Researcher: An arginine on a target helix sits among heavy- and light-chain side chains of this antibody Fv. The target is a Streptomyces acyl carrier protein, or possibly one domain of it: MASSRERLVVLLVEVFEVDEQEIVPEASLGELGIDSLGALELHANIYRRWRLALEQNDAGTEMTVGEVCRRMDVAAGQMVRP

The starting Fv is: VH: EVQLQESGPGLVKPSETLSLTCTVSGDSLKYQIANWIRQPPGRALEWMGYILASGKTSYSLSLRSRITISRDTSKNQYSLRLSSVTAADTAMYYCALERFIPSEKFYWGQGTTVTVSS VL: DIVLTQSPSSLSASVGDRVTITCRASESIDSDGVDQLHWFQQKPGKAPKLLIYLADKLQSGVPSRFSGSGSGTDFTLTISSLQPEDFATYYCQQDLRSRSTFGQGTKLEIK

What holds that arginine?

Modeller: That is Arg48, salt-bridged to H:Glu98 and L:Asp95. The prefixes H: and L: mark heavy and light chains, target residues have none, and numbering is sequential along each chain. All structures and outcomes here are computed predictions about the interface, not measurements.

Researcher: The first candidate is H:Glu98→Ile/L:Leu54→Lys. Besides that glutamate, it replaces a leucine resting against Arg51. How does it fare?

Modeller: It ranks far lower than the starting design, which remains the incumbent. No reliable pose emerges. Removing an acid and adding a base beside these arginines probably creates a charge mismatch, though either swap could be responsible.

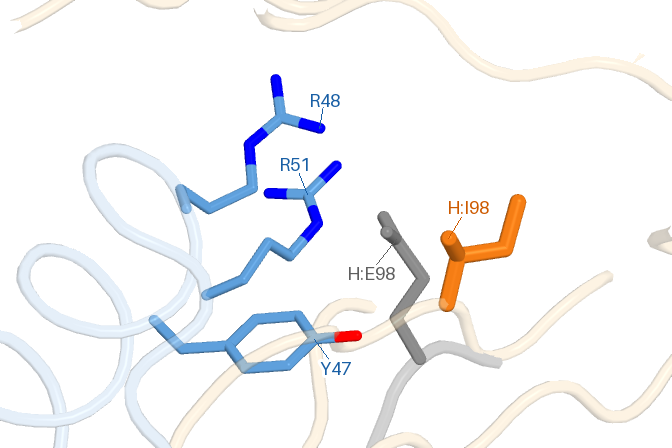
H:Glu98→Ile overlaid on the earlier pose near Tyr47, Arg48 and Arg51, with the old side chain gray, the new one orange and target residues blue. The close-ups each come from a single predicted structure, whose polar contacts are dashed; the text follows the consensus of the predictions, so the two can differ.

Researcher: What about H:Ser54→Thr/H:Arg99→Tyr/L:Asp32→Asn? The serine touches Leu37 and hydrogen-bonds to Glu41, the arginine grazes Tyr47, and the aspartate binds Arg7 and the Ala2 backbone.

Modeller: A large predicted loss, again without a trustworthy pose. Neutral asparagine cannot keep the salt bridge to Arg7, which is one plausible cause.

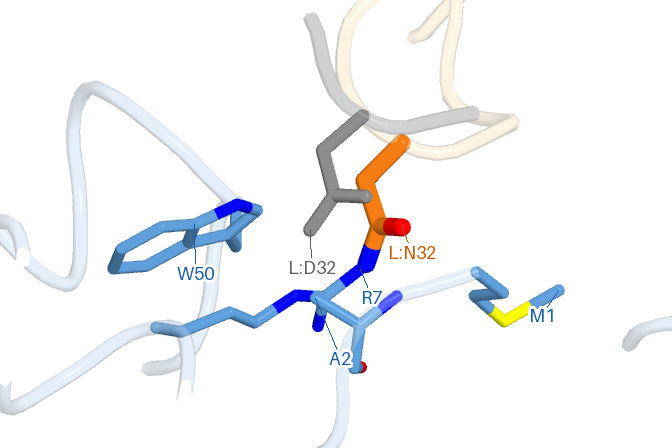
L:Asp32→Asn overlaid on the earlier pose near Ala2, Arg7 and Trp50.

Researcher: H:Ser54→Lys/H:Phe100→Trp changes that serine along with the CDR-H3 ring lying against Leu40, His43, Ala44 and Tyr47.

Modeller: It underperforms badly in silico, and its placement is uncertain. Both side chains grow, so crowding against the helix is a reasonable guess.

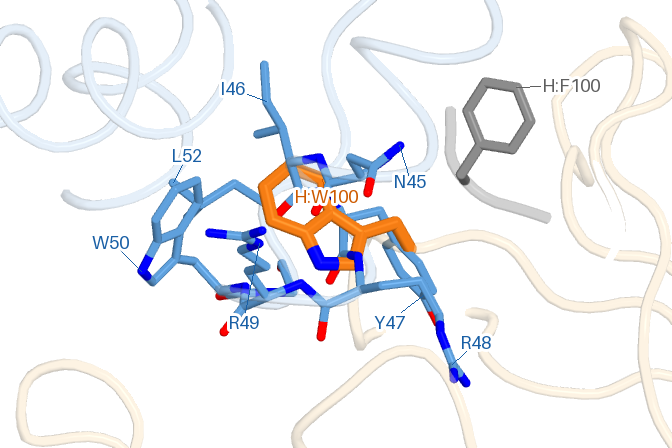
H:Phe100→Trp overlaid on the earlier pose near Tyr47, Arg48 and Arg51.

Researcher: And H:Tyr50→Phe/H:Pro102→Phe? The tyrosine leans on Arg48, and the proline on Ala53, Leu54 and Glu55.

Modeller: It ranks about level, so the incumbent stays. H:Phe50 only brushes Arg48. H:Phe102 touches Glu55 and, having the amide hydrogen that proline lacks, forms a backbone hydrogen bond with the target's Leu54. Gains and losses may cancel.

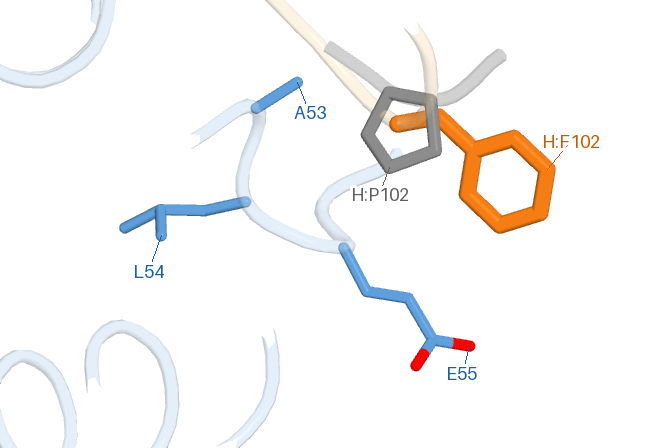
H:Pro102→Phe beside Ala53, Leu54 and Glu55.

Researcher: H:Leu52→Ala/H:Pro102→Leu replaces the same proline and a leucine that covers Glu41 and Ala44.

Modeller: That candidate is predicted to bind more weakly. H:Leu102 makes the same backbone bond, but H:Ala52 hardly reaches Glu41, and contacts with Leu37 and Leu40 thin out. The smaller residue probably leaves CDR-H2 less well seated.

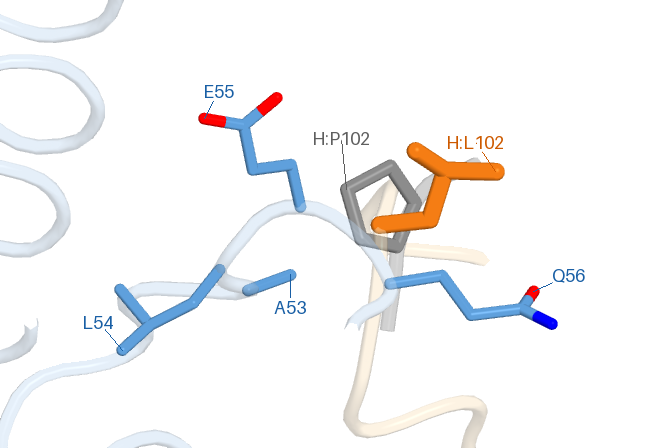
H:Pro102→Leu beside Ala53, Leu54, Glu55 and Gln56.

Researcher: How about H:Arg99→Glu/H:Phe100→Leu/L:Asp56→Val? The arginine skims Tyr47, the phenylalanine spans Leu40 to Tyr47, and the aspartate has no stable partner.

Modeller: The predicted loss is large. H:Glu99 gains a backbone hydrogen bond to Tyr47 and L:Val56 stays out of contact, while H:Leu100 keeps only Tyr47. Leucine likely cannot cover the helix face as the flat ring does.

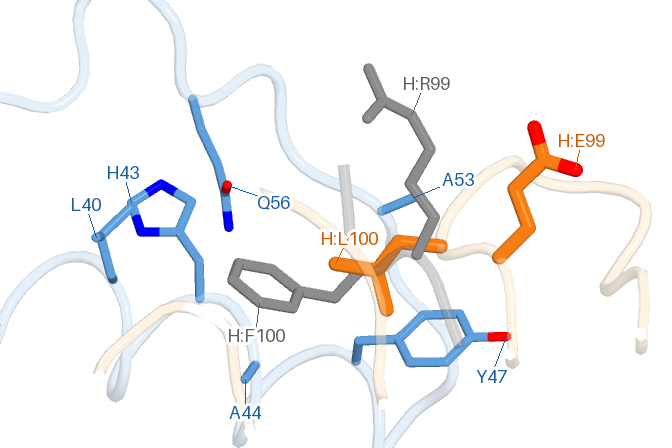
H:Phe100→Leu and H:Arg99→Glu with Leu40, His43, Ala44 and Tyr47.

Researcher: H:Pro102→Gly/L:Arg97→Asn takes the proline off Ala53 to Glu55 and replaces an arginine at the fringe of Arg48.

Modeller: It outperforms the starting design in silico and becomes the incumbent. H:Gly102 bonds to the Leu54 backbone, L:Asn97 makes a backbone hydrogen bond to Arg48, and H:Tyr31 now bonds to Gln56. Phenylalanine and leucine also offered the Leu54 bond, so glycine's flexibility, or one less positive charge beside Arg48, may be the difference.

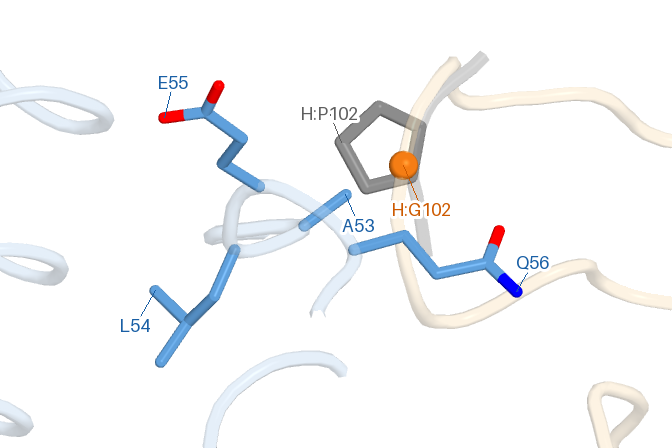
H:Pro102→Gly beside Ala53, Leu54, Glu55 and Gln56.

Researcher: On that background comes H:Lys30→Leu/H:Glu104→Pro/L:Ser31→Leu. The lysine lies on Leu40, the glutamate on Tyr47, and the serine touches nothing consistently.

Modeller: This ranks higher, and all three swaps carry forward. H:Leu30 keeps Leu40, H:Pro104 meets both Tyr47 and Ala53, and L:Leu31 reaches Arg49. Nonpolar side chains plausibly suit these surfaces better, though the credit cannot be divided.

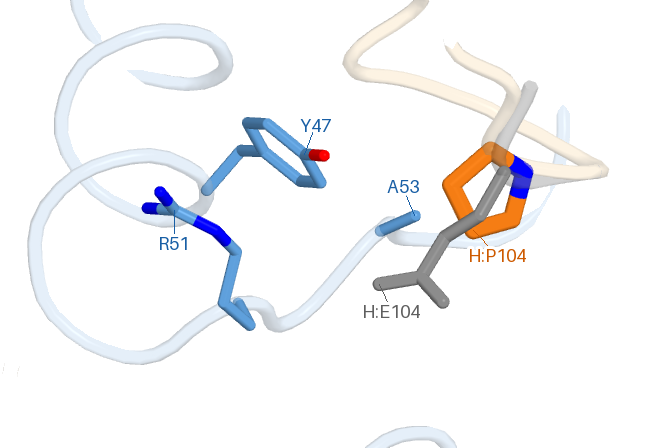
H:Glu104→Pro with Tyr47, Arg51 and Ala53.

Researcher: What of H:Arg99→Tyr/H:Gly102→Lys? The arginine now hydrogen-bonds to Gln56, and the glycine holds the Leu54 backbone.

Modeller: The pair is predicted to impair binding severely. H:Lys102 retains the backbone bond, but H:Tyr99 gives up Gln56 and merely grazes Tyr47. Packing on Leu40, Glu41 and Ala44 also erodes, suggesting that the altered loop unsettles its neighbours.

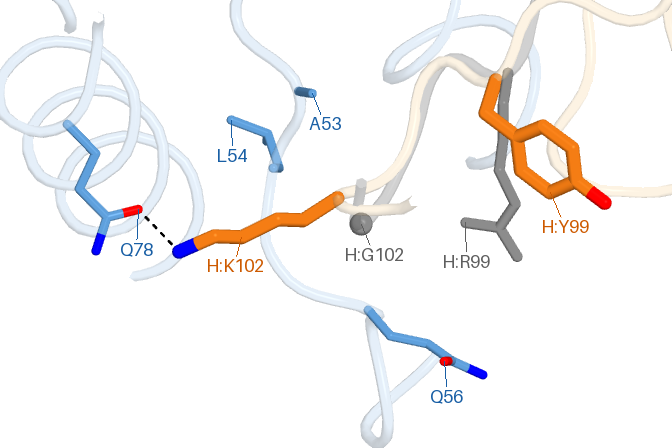
H:Gly102→Lys and H:Arg99→Tyr with Ala53, Leu54 and Gln56.

Researcher: H:Leu52→Asp/H:Phe100→Tyr/L:Leu31→Gly alters the leucine over Glu41 and Ala44, the ring on the helix, and the leucine against Arg49.

Modeller: It underperforms the incumbent in silico. H:Asp52 loses steady contact, perhaps repelled by Glu41. H:Tyr100 keeps His43, Ala44 and Tyr47 but not Leu40, and L:Gly31 scarcely meets Arg49. Each sheds nonpolar contact, so all may contribute.

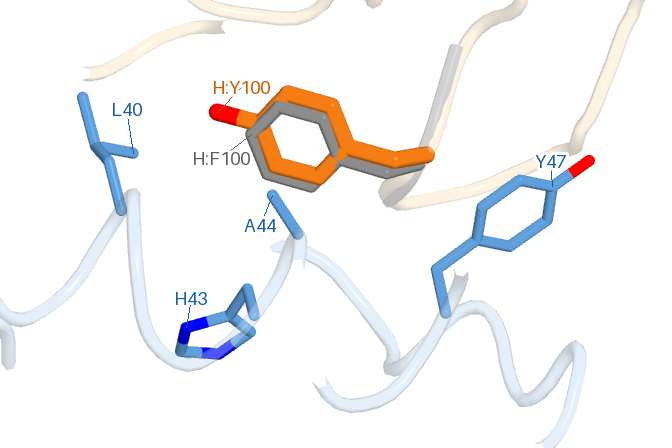
H:Phe100→Tyr with Leu40, His43, Ala44 and Tyr47.

Researcher: And L:Leu31→Ser/L:Asn97→Thr, at the leucine on Arg49 and the asparagine whose backbone binds Arg48?

Modeller: The ranking is essentially unchanged, and neither swap is kept. L:Ser31 trades packing for a hydrogen bond to the Arg49 backbone, while L:Thr97 preserves the Arg48 bond. Both positions seem to allow more than one solution.

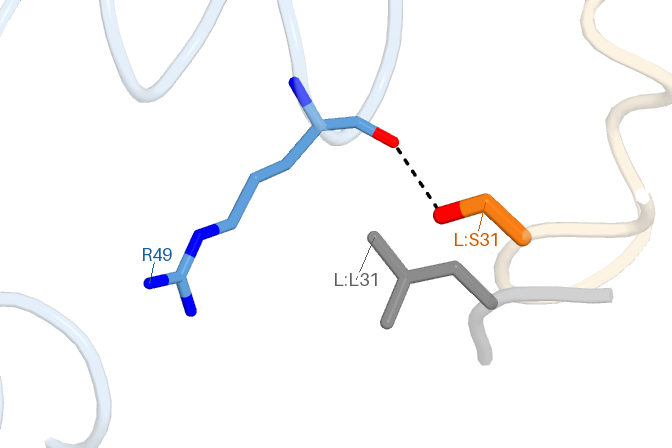
L:Leu31→Ser beside Arg49.

Researcher: Consider H:Glu98→Arg/H:Gly102→Arg/L:Ser98→Gly. In the incumbent, the glutamate only brushes Tyr47 and Arg51, the glycine bonds to Leu54, and the serine skims Arg48.

Modeller: It ranks far lower, and the Fv adopts a different pose. H:Arg98 pairs with Asp35, H:Arg102 binds Glu22 and the backbones of Glu31 and Leu32, and L:Gly98 sits near Ser36 and Leu37. The added positive charge probably disfavors the arginine-rich site and steers the loop toward acidic residues.

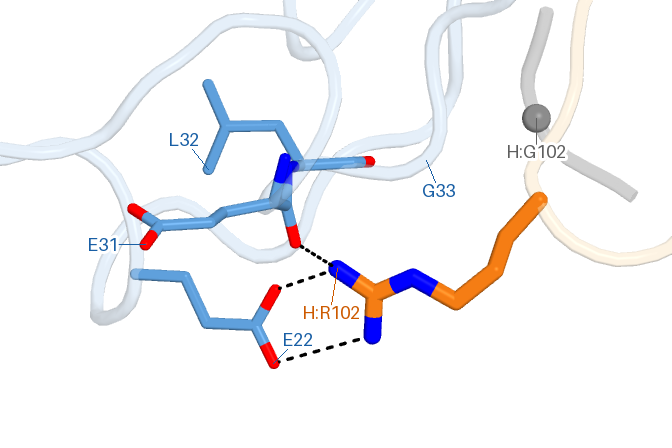
H:Gly102→Arg with Glu22, Glu31, Leu32 and Gly33, the old binder overlaid on the new pose.

Researcher: H:Tyr31→Asn/H:Gly102→Met replaces a tyrosine lying on Leu40 and the glycine bonded to Leu54.

Modeller: A predicted loss. H:Met102 keeps the backbone bond and adds Glu55, but H:Asn31 leaves Leu40 for Asn57, and H:Phe100 slips off Leu40 too. Uncovering that hydrophobic residue is a likely cost.

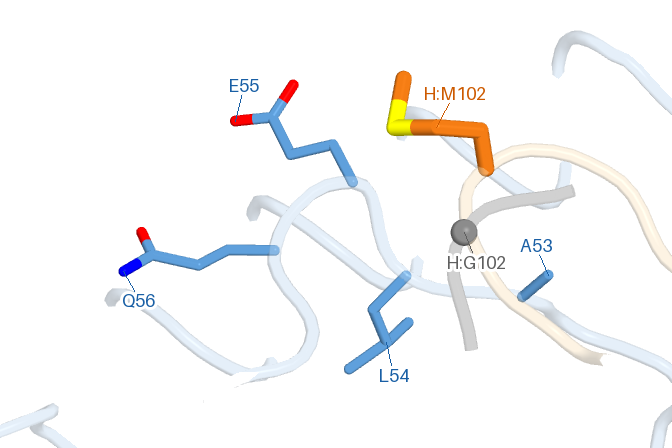
H:Gly102→Met beside Ala53, Leu54, Glu55 and Gln56.

Researcher: What happens with L:Val34→Leu/L:Asp95→Ser? The valine lightly touches Arg7, Arg49 and Trp50. The aspartate salt-bridges Arg48 and Arg51, and also makes a backbone bond to Arg48.

Modeller: It is predicted to bind more tightly and takes over as incumbent. The longer L:Leu34 settles against Trp50. L:Ser95 loses the salt bridges but keeps the backbone bond, and the L:Arg99 backbone now binds Arg48 too. Those contacts may outweigh ion pairs that carry a desolvation cost, but the serine's own effect is unknown.

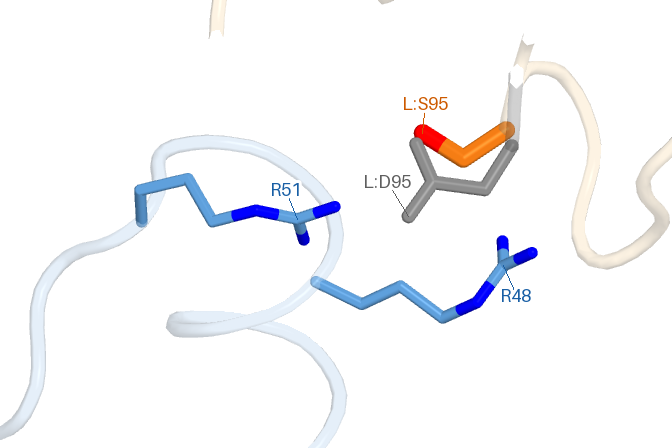
L:Asp95→Ser with Arg48 and Arg51.

Researcher: H:Ser54→His/L:Leu31→Ala changes the serine on Leu37 and Glu41 and the leucine on Arg49.

Modeller: That ranks lower. H:His54 still hydrogen-bonds to Glu41 but loses Leu37, and L:Ala31 has no lasting contact. The histidine may fit poorly, while alanine offers Arg49 neither leucine's packing nor serine's hydrogen bond.

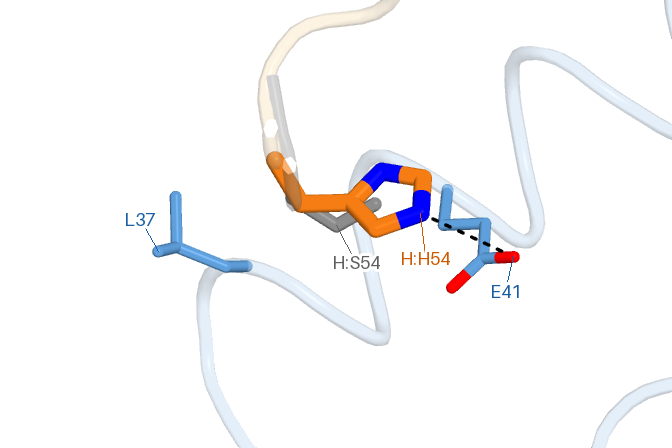
H:Ser54→His beside Leu37 and Glu41.

Researcher: Which design stands best overall?

Modeller: The one carrying H:Lys30→Leu/H:Pro102→Gly/H:Glu104→Pro and L:Ser31→Leu/L:Val34→Leu/L:Asp95→Ser/L:Arg97→Asn. It ranks far higher than the start, with a confidently predicted interface. Its sequence is: VH: EVQLQESGPGLVKPSETLSLTCTVSGDSLLYQIANWIRQPPGRALEWMGYILASGKTSYSLSLRSRITISRDTSKNQYSLRLSSVTAADTAMYYCALERFIGSPKFYWGQGTTVTVSS VL: DIVLTQSPSSLSASVGDRVTITCRASESIDLDGLDQLHWFQQKPGKAPKLLIYLADKLQSGVPSRFSGSGSGTDFTLTISSLQPEDFATYYCQQSLNSRSTFGQGTKLEIK

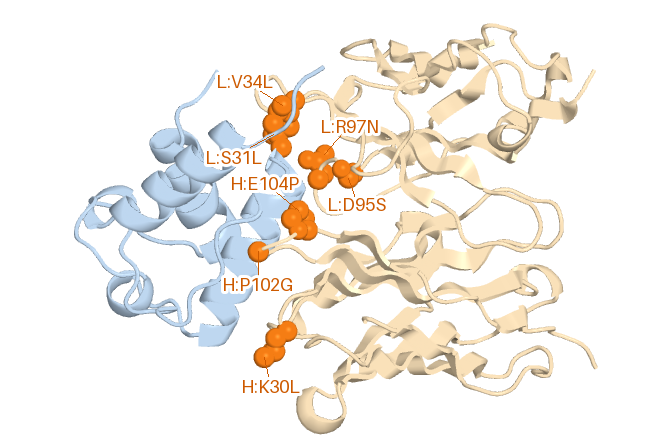
The final complex, with the target pale blue, the binder pale orange and side chains that differ from the start as orange spheres.

Researcher: So what does this target want from a binder?

Modeller: The predictions favor nonpolar cover for the helix face from Leu40 to Tyr47, supplied by H:Phe100, H:Leu30, H:Tyr31, H:Leu52 and H:Pro104, with L:Leu34 on Trp50. They favor a free backbone amide at H:102 for Leu54, with glycine in the best design, and light-chain backbone bonds to Arg48, where the L:Asp95 salt bridges appear dispensable. The best design also keeps H:Ser54 and H:Lys56 on Glu41, H:Arg99 on Gln56, and L:Asp32 on Arg7.

They disfavor adding positive charge near Arg48 and Arg51, shrinking or charging H:Leu52, enlarging H:Ser54, and replacing H:Glu98, H:Arg99 or H:Phe100. Since every swap came with others, each of these preferences is an inference.